# Substitutions in a minibinder against an OmpA-like domain

A phenylalanine sits on one of the target's helices, its aromatic ring close to the edge of a β-sheet. The target is a bacterial OmpA-like domain-containing protein, and the binder is an 88-residue minibinder.

Target sequence: MQSTAALKNIAKFLNANPEKKYLIVGHTDNVGDFDANIKLSTDRANAIVNVLVNKYSVNAAQLKAYGVGSTSPVANNATDDGTAINRRVEIVEQ

Starting binder: SKVLYTINMPPPEMLLYEFKAIVLSSKKAETIDEVKLALLALKEFARSLKNKIKKTKSEEDRKEYKKILKEVIKLYKKMLKKLKKMEQ

The predicted pose of the binder on its target:
């Protein structure tokens, strides 16, 4: 669930665990230029950090953003459904 | 490491934040290679956004995605002109 309410609830969970650190990891499918996908996924991860910090008051010190492009697929990139699943941002406990 | 949350289909407000991040990083492009990379990244963002326009069932969201796409195309054209001048 990717609604505004889901991001607010995510922020609530992160703020309830102030001593924990989290990685915000951007991902792409395998379509297009590899380095462009690294840049796009990095920008996507940074945007999520911005929202969590500035809109939902998460402490920036808890978050670190990375873009990994197409290097970590979780679904089959040969299908439209799989590429859509791979175009994602993950929040990972450090 | 444990994945706690996955965000696959951001609402239009989130995509606007993504586009703002792309604008900022694209403005930092100083070399021909950096400008080319920014153009390729904008192409991929536009492709993803066109897919969201096609798949969304919310007409309100579709209108917002289309507004963002217009700005993406405008930035793409601006950066393409920048690249052409740099290659002269």
């Amino acid at each position: 669930m990717q609604s505004t309410a889901a991001l607010k609830n995510i922020a609530k969970f992160l703020n309830a665990n102030p001593e924990k650190k989290y990685l915000i990891v951007g991902h792409t499918d395998n379509v297009g230029d590899f380095d462009a996908n690294i840049k796009l996924s990095t920008d996507r991860a940074n945007a999520i950090v911005n929202v969590l910090v500035n809109k939902y008051s998460v402490n920036a010190a808890q978050l670190k953003a990375y873009g990994v492009g197409s290097t970590s697929p979780v679904a089959n990139n040969a299908t439209d459904d799989g590429t859509a699943i791979n175009r994602r941002v993950e929040i990972v406990e450090q | 490491s444990k994945v706690l949350y996955t965000i696959n289909m951001p609402p239009p407000e989130m995509l606007l934040y993504e586009f703002k991040a792309i604008v900022l990083s694209s403005k930092k492009a100083e070399t021909i290679d950096e400008v080319k990379l920014a153009l390729l990244a904008l192409k991929e963002f536009a492709r993803s956004l066109k897919n969201k326009i096609k798949k969304t069932k919310s007409e309100e969201d579709r209108k917002e995605y289309k507004k963002i796409l217009k700005e993406v195309i405008k930035l793409y054209k601006k950066m393409l002109k920048k690249l052409k001048k740099m290659e002269q």

That phenylalanine is F13. The binder lays a strand along the nearby sheet edge, at target V89 and I91, and rests two helices against the neighboring surface. A script chooses the substitutions, all in the binder, and each candidate is compared with the best design so far. Every structure and outcome here is computed, and none is confirmed by experiment.

## A38→M and R47→V

Problem: On the binder's second helix, A38 grazes target K39, and R47 rests against target V31. Is A38→M with R47→V a predicted upgrade?

Solution: No, a large downgrade, with no reliable pose. Methionine may crowd the interface, or valine may be too short to replace arginine's reach. The starting design stays.

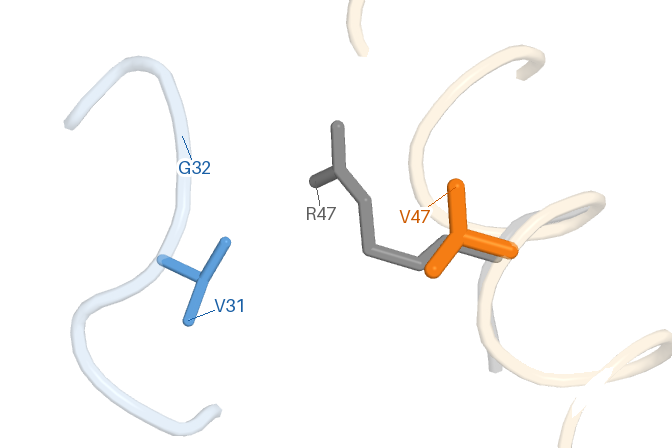
R47→V, laid onto the earlier design's pose near target V31 and G32, with the old side chain gray, the new one orange and target residues blue. These views use one predicted model apiece and draw its polar contacts as dashes; a bond that most other predictions lack is treated as absent in the text.

## T6→H and P10→S

Problem: Binder T6, in the strand, packs against target R88 and makes a backbone hydrogen bond to target Q2, which binder P10 only brushes. Compare the T6→H, P10→S variant with the starting design: which is expected to bind more tightly?

Solution: The starting design, by far. The variant finds no convincing placement. Threonine favors strands and proline stiffens loops, so either loss could unsettle this segment.

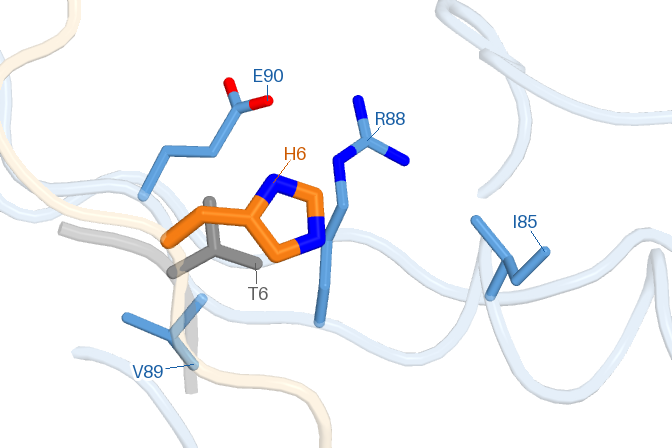
T6→H with target I85, R88, V89 and E90.

## I7→L and E44→L

Problem: The binder's strand residue I7 touches target Q2, L7 and I48 and pairs with the backbone of V89. Binder E44, on the second helix, skims target V31, G32, D33, N37 and L40. Are I7→L and E44→L neutral for predicted binding?

Solution: No, they are beneficial, and both carry forward. Binder L7 keeps the backbone pairing and packs against target L7 and I10, while binder L44 settles against target A36 and N37. Binder L4 also reaches target F13. Trading a loosely placed charge near target D33 for nonpolar packing plausibly helps, though the credit cannot be divided.

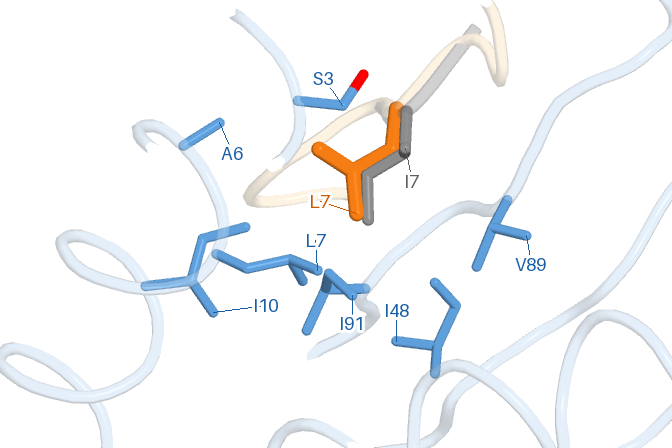
I7→L among target S3, A6, L7, I10, I48, V89 and I91.

## V3→Q and E13→L

Problem: Binder V3, just before the strand, lies against target E90. Binder E13, on the first helix, hydrogen-bonds to target T4 and forms a salt bridge with target K55. Do V3→Q and E13→L reduce predicted affinity?

Solution: Yes, sharply, and no dependable pose remains. Leucine can make neither of glutamate's polar interactions, a likely cost, although the glutamine may contribute. Both are dropped.

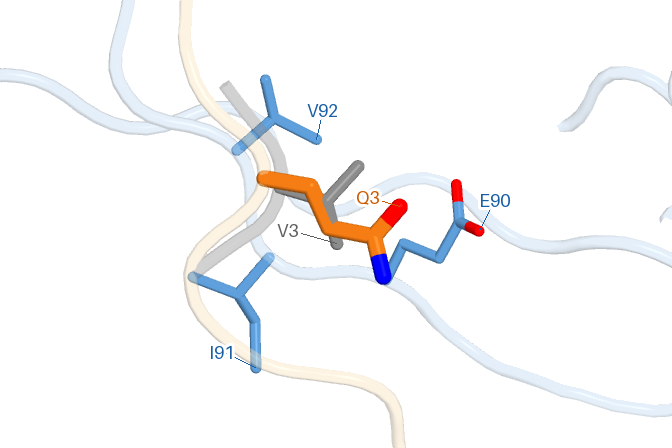
V3→Q beside target E90, I91 and V92.

## E13→Y and R47→K

Problem: Binder E13 still engages target T4 and K55, and binder R47 touches target V31. What do E13→Y and R47→K do to the modelled strength of the complex?

Solution: They weaken it greatly, leaving the pose uncertain. Tyrosine lacks the negative charge, and lysine keeps arginine's charge but lacks its flat guanidinium group. Each position has now appeared in two steep declines, suggesting sensitivity without establishing which matters. Neither change is kept.

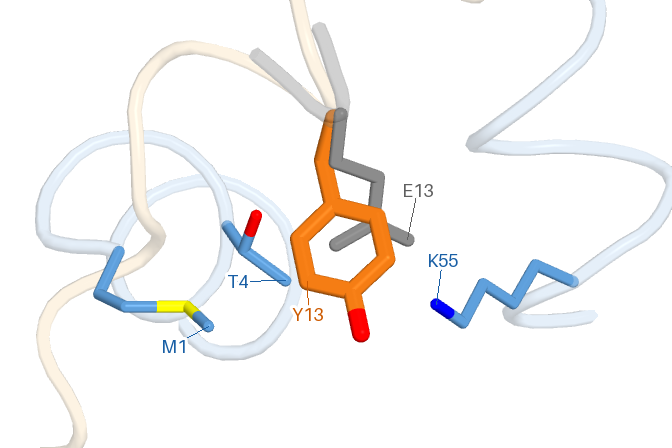
E13→Y, laid onto the earlier design's pose near target M1, T4 and K55.

## Y5→F and I22→M

Problem: Binder Y5 packs against target I10, F13 and I91 and pairs with the I91 backbone. Binder I22, on the first helix, touches target D43. Rank Y5→F with I22→M against the best design so far: which is predicted to bind more strongly?

Solution: Neither; they look equivalent, so the design is unchanged. Binder F5 keeps tyrosine's contacts, suggesting that the hydroxyl is dispensable. Binder M22 extends to target L40, and a salt bridge appears between binder K55 and target D80, without net benefit.

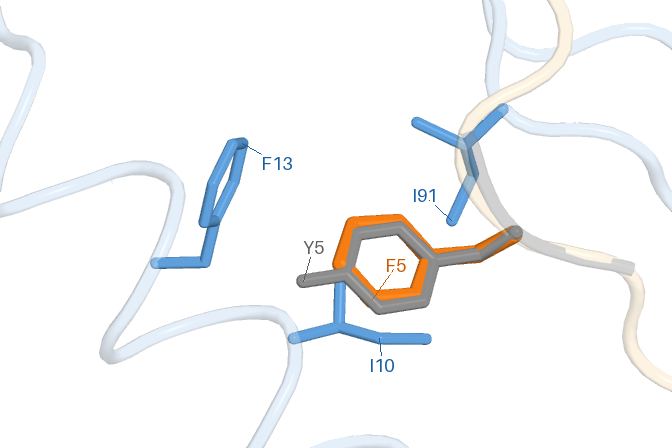
Y5→F against target I10, F13 and I91.

## E18→A and A21→L

Problem: On the binder's first helix, E18 packs against target R44 and forms a salt bridge with it, while A21 fits against target D43 and A47. Is E18→A with A21→L an upgrade in the prediction?

Solution: No, a severe downgrade, with no trustworthy pose. Leucine may be too large where the helices approach closely, and alanine at 18 may leave target R44 poorly packed. Both are discarded.

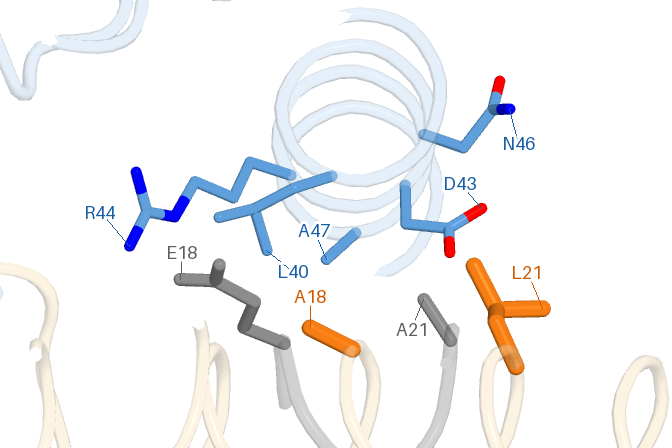
A21→L and E18→A with target L40, D43, R44, N46 and A47.

## V3→F and L40→M

Problem: Binder V3 touches target E90, and binder L40, on the second helix, touches target D33. Compare the V3→F, L40→M variant with the best design so far: which has the tighter computed binding?

Solution: Neither; they are about level, and nothing carries forward. Binder F3 reaches target V92 as well as E90, and binder M40 stays against target D33. These positions seem to accommodate other nonpolar side chains.

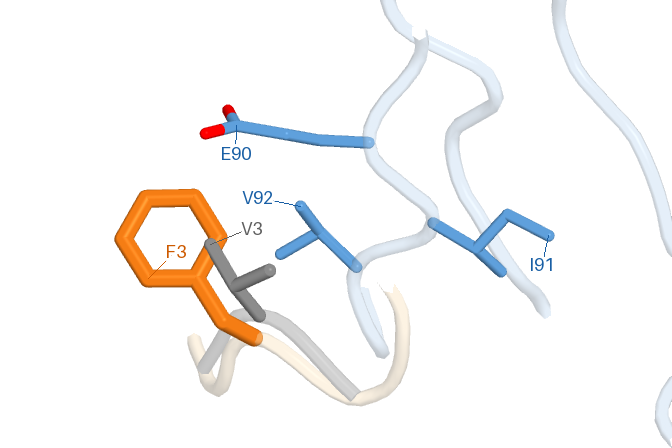
V3→F beside target E90, I91 and V92.

## L4→R and F45→M

Problem: The binder's strand residue L4 contacts target F13, Y22 and E93 and pairs with the I91 backbone. Binder F45, on the second helix, rests on target L40. Are L4→R and F45→M neutral as far as predicted binding goes?

Solution: No, they are strongly detrimental and are dropped. Binder R4 keeps the backbone pairing and target F13, and forms a salt bridge with E93, but loses Y22. Binder M45 makes no consistent contact. The new charge pair apparently cannot repay the lost hydrophobic packing.

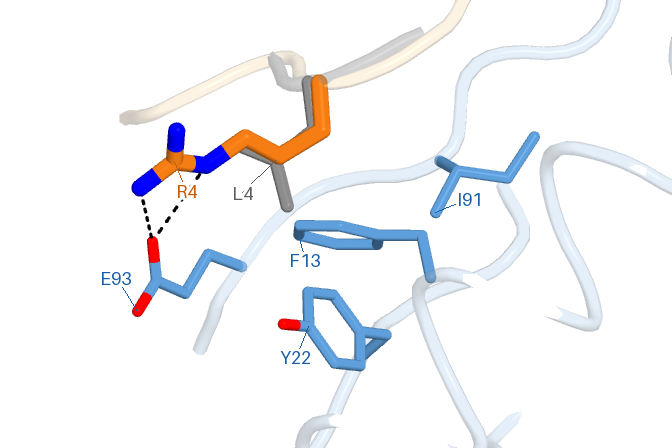
L4→R with target F13, Y22, I91 and E93.

## Y5→I and A21→N

Problem: Binder Y5 lies against target I10, F13 and I91, and binder A21 against target D43 and A47. Do Y5→I and A21→N lower the expected affinity?

Solution: Yes, considerably, so neither is kept. Binder I5 retains target I10 and I91 but no longer reaches F13. Binder N21 exchanges its packing for a hydrogen bond to target N50. The aromatic ring at 5, the small side chain at 21, or both, probably matter.

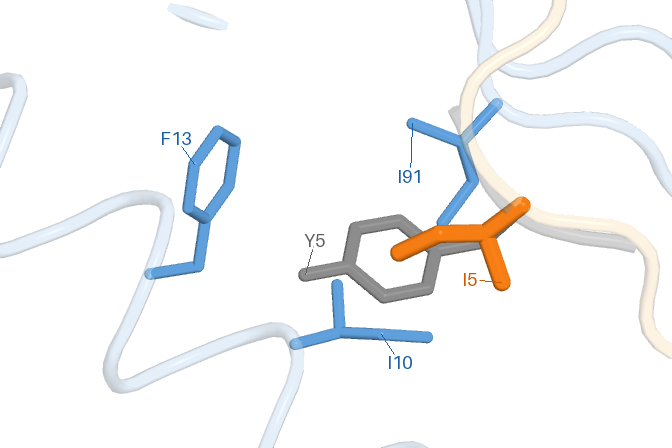
Y5→I against target I10, F13 and I91.

## N8→W and Y17→F

Problem: Binder N8, just past the strand, hydrogen-bonds to the backbone of target I85. Binder Y17, on the first helix, packs against target V51. What do N8→W and Y17→F do to the complex's predicted strength?

Solution: They weaken it markedly and are set aside. Yet binder W8 keeps the hydrogen bond and adds packing against target I85, and binder F17 still meets target V51. The contacts do not explain this decline.

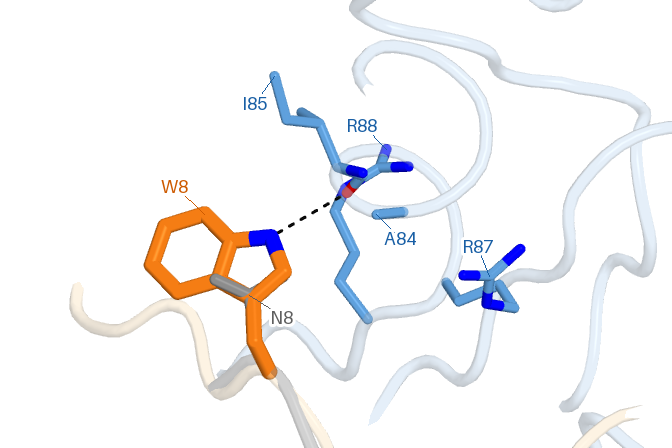
N8→W near target A84, I85, R87 and R88.

## Y5→F and S48→E

Problem: Binder Y5 contacts target I10, F13 and I91, while binder S48, on the second helix, has no stable partner. Rank Y5→F with S48→E against the best design so far: which is modelled to bind more strongly?

Solution: The variant appears stronger, and both substitutions carry forward. Binder F5 preserves the ring's contacts. Binder E48 forms a salt bridge with target R44 and packs against target R87. Since Y5→F appeared earlier in a neutral pair, the likelier contributor is the glutamate, which is long enough to reach these arginines and opposite in charge.

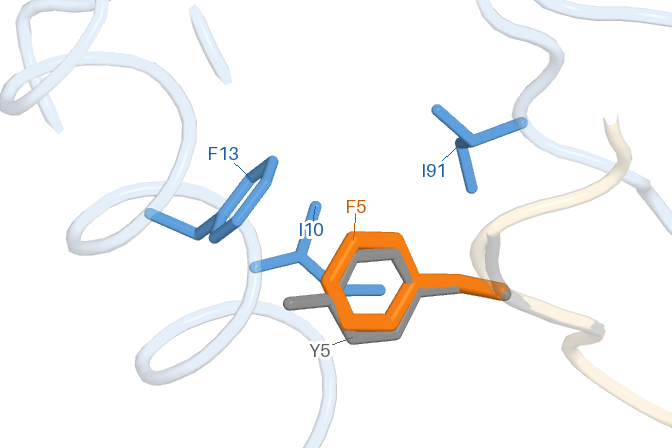
Y5→F with target I10, F13 and I91.

## I22→L and L37→I

Problem: Binder I22 touches target D43, and binder L37, on the second helix, touches target D35, A36 and K39. Is I22→L with L37→I a predicted upgrade?

Solution: No, more of a sidegrade, and it is not adopted. Binder L22 adds target L40, while binder I37 gives up target A36, which binder A41 picks up. These isomer swaps seem merely to redistribute packing.

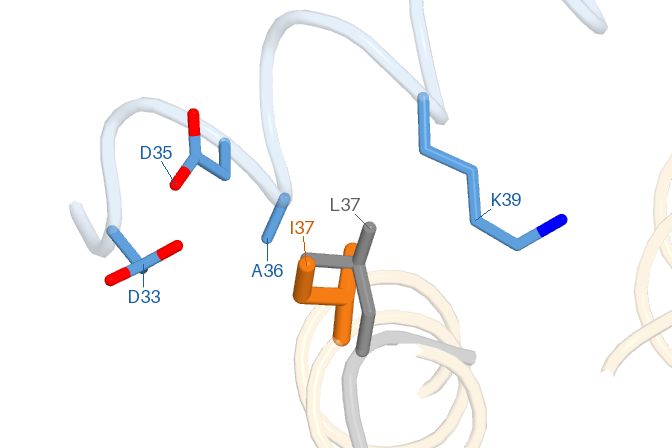
L37→I near target D33, D35, A36 and K39.

## P11→S and L37→I

Problem: Binder P11, in the loop before the first helix, rests on target S3, and binder L37 on target D35, A36 and K39. Compare the P11→S, L37→I variant with the best design so far: which is expected to hold the target more tightly?

Solution: The variant, and both substitutions are kept. Binder S11 packs against target M1 and hydrogen-bonds to the backbone of target Q2 through both its main chain and its side chain. Binder I37 again loses target A36. Elsewhere, binder S26 gains a hydrogen bond to target K39, and binder N8 trades its bond to target I85 for packing against R88.

Serine supplies a backbone NH and a hydroxyl that proline lacks. Given the preceding neutral pair containing L37→I, serine is the more probable cause, though it is never tested alone.

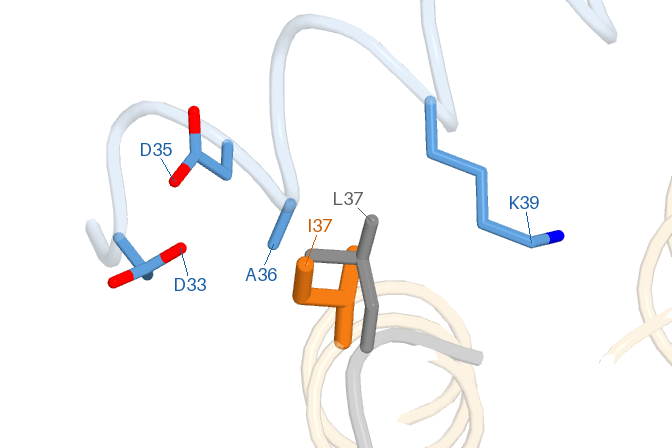
L37→I with target D33, D35, A36 and K39.

## E18→T and A41→S

Problem: Binder E18 packs against target R44 and pairs with its charge. Binder A41, on the second helix, touches target A36 and K39. Are E18→T and A41→S neutral for computed binding?

Solution: Yes, neutral, and the design stays as it is. Binder T18 keeps the packing but loses the salt bridge, while binder S41 adds hydrogen bonds to the backbone of target A36 and L40. The effects may cancel, or the bridge may be dispensable now that binder E48 also engages target R44.

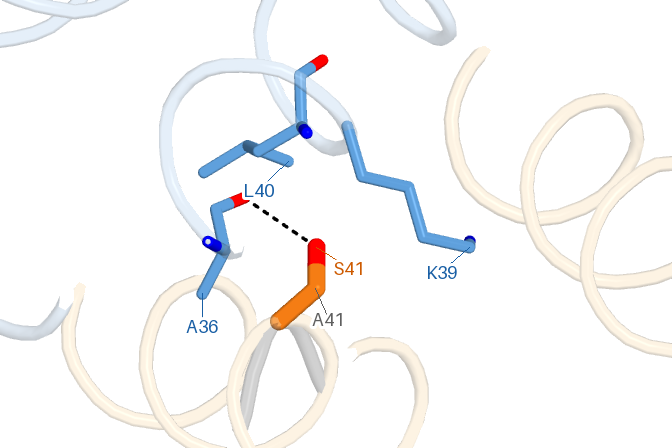
A41→S beside target A36, K39 and L40.

## K28→E and N51→D

Problem: Binder K28, on the first helix, has no lasting target contact, and binder N51, on the second, just grazes target R87. Do K28→E and N51→D reduce predicted affinity?

Solution: No, they leave it about as it is and are not retained. Binder E28 remains unengaged, and binder D51 forms a salt bridge with target R87. A charge pair at the rim may gain little over contact with water.

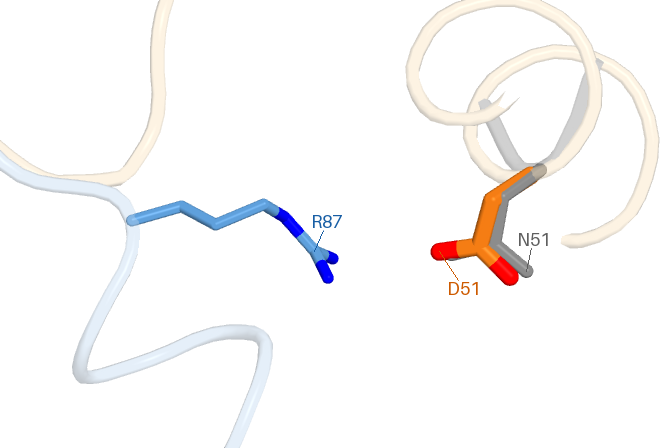
N51→D beside target R87.

## The resulting design

The best design overall carries Y5→F, I7→L, P11→S, L37→I, E44→L and S48→E. It is predicted to bind far better than the start, with a confidently modelled interface.

Final binder: SKVLFTLNMPSPEMLLYEFKAIVLSSKKAETIDEVKIALLALKLFARELKNKIKKTKSEEDRKEYKKILKEVIKLYKKMLKKLKKMEQ

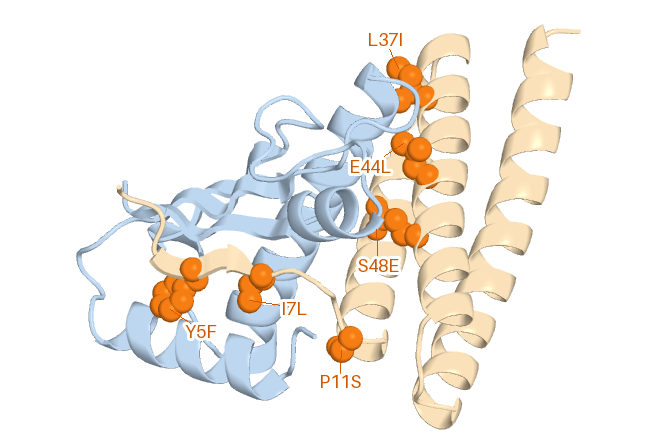
The whole final complex, with the target pale blue, the binder pale orange and side chains that differ from the start as orange spheres.

## What this target wants

The predictions favor a binder strand paired with target V89 and I91 and lined with hydrophobic side chains: leucine at 4 against target F13 and Y22, an aromatic ring at 5 against I10 and F13, and leucine at 7 against L7 and I10. In the following loop, they favor serine at 11, able to hydrogen-bond to the target's N-terminal backbone.

On the binder's helices, they favor glutamate at 13 facing target K55, a side chain at 18 that packs against R44, and a small alanine at 21 against D43 and A47. Binder L44 and F45 supply nonpolar packing around target A36 and L40, R47 lies by target D29 and V31, and E48 meets target R44 and R87.

Because substitutions come in pairs, the cautions are provisional. The predictions disfavor candidates that put a charge at binder position 4, remove the ring at 5 or 45, enlarge 8 or 21, or replace T6, E13 or R47. They also give little reward to an extra contact at the rim, or to a new polar bond that comes at the expense of close packing.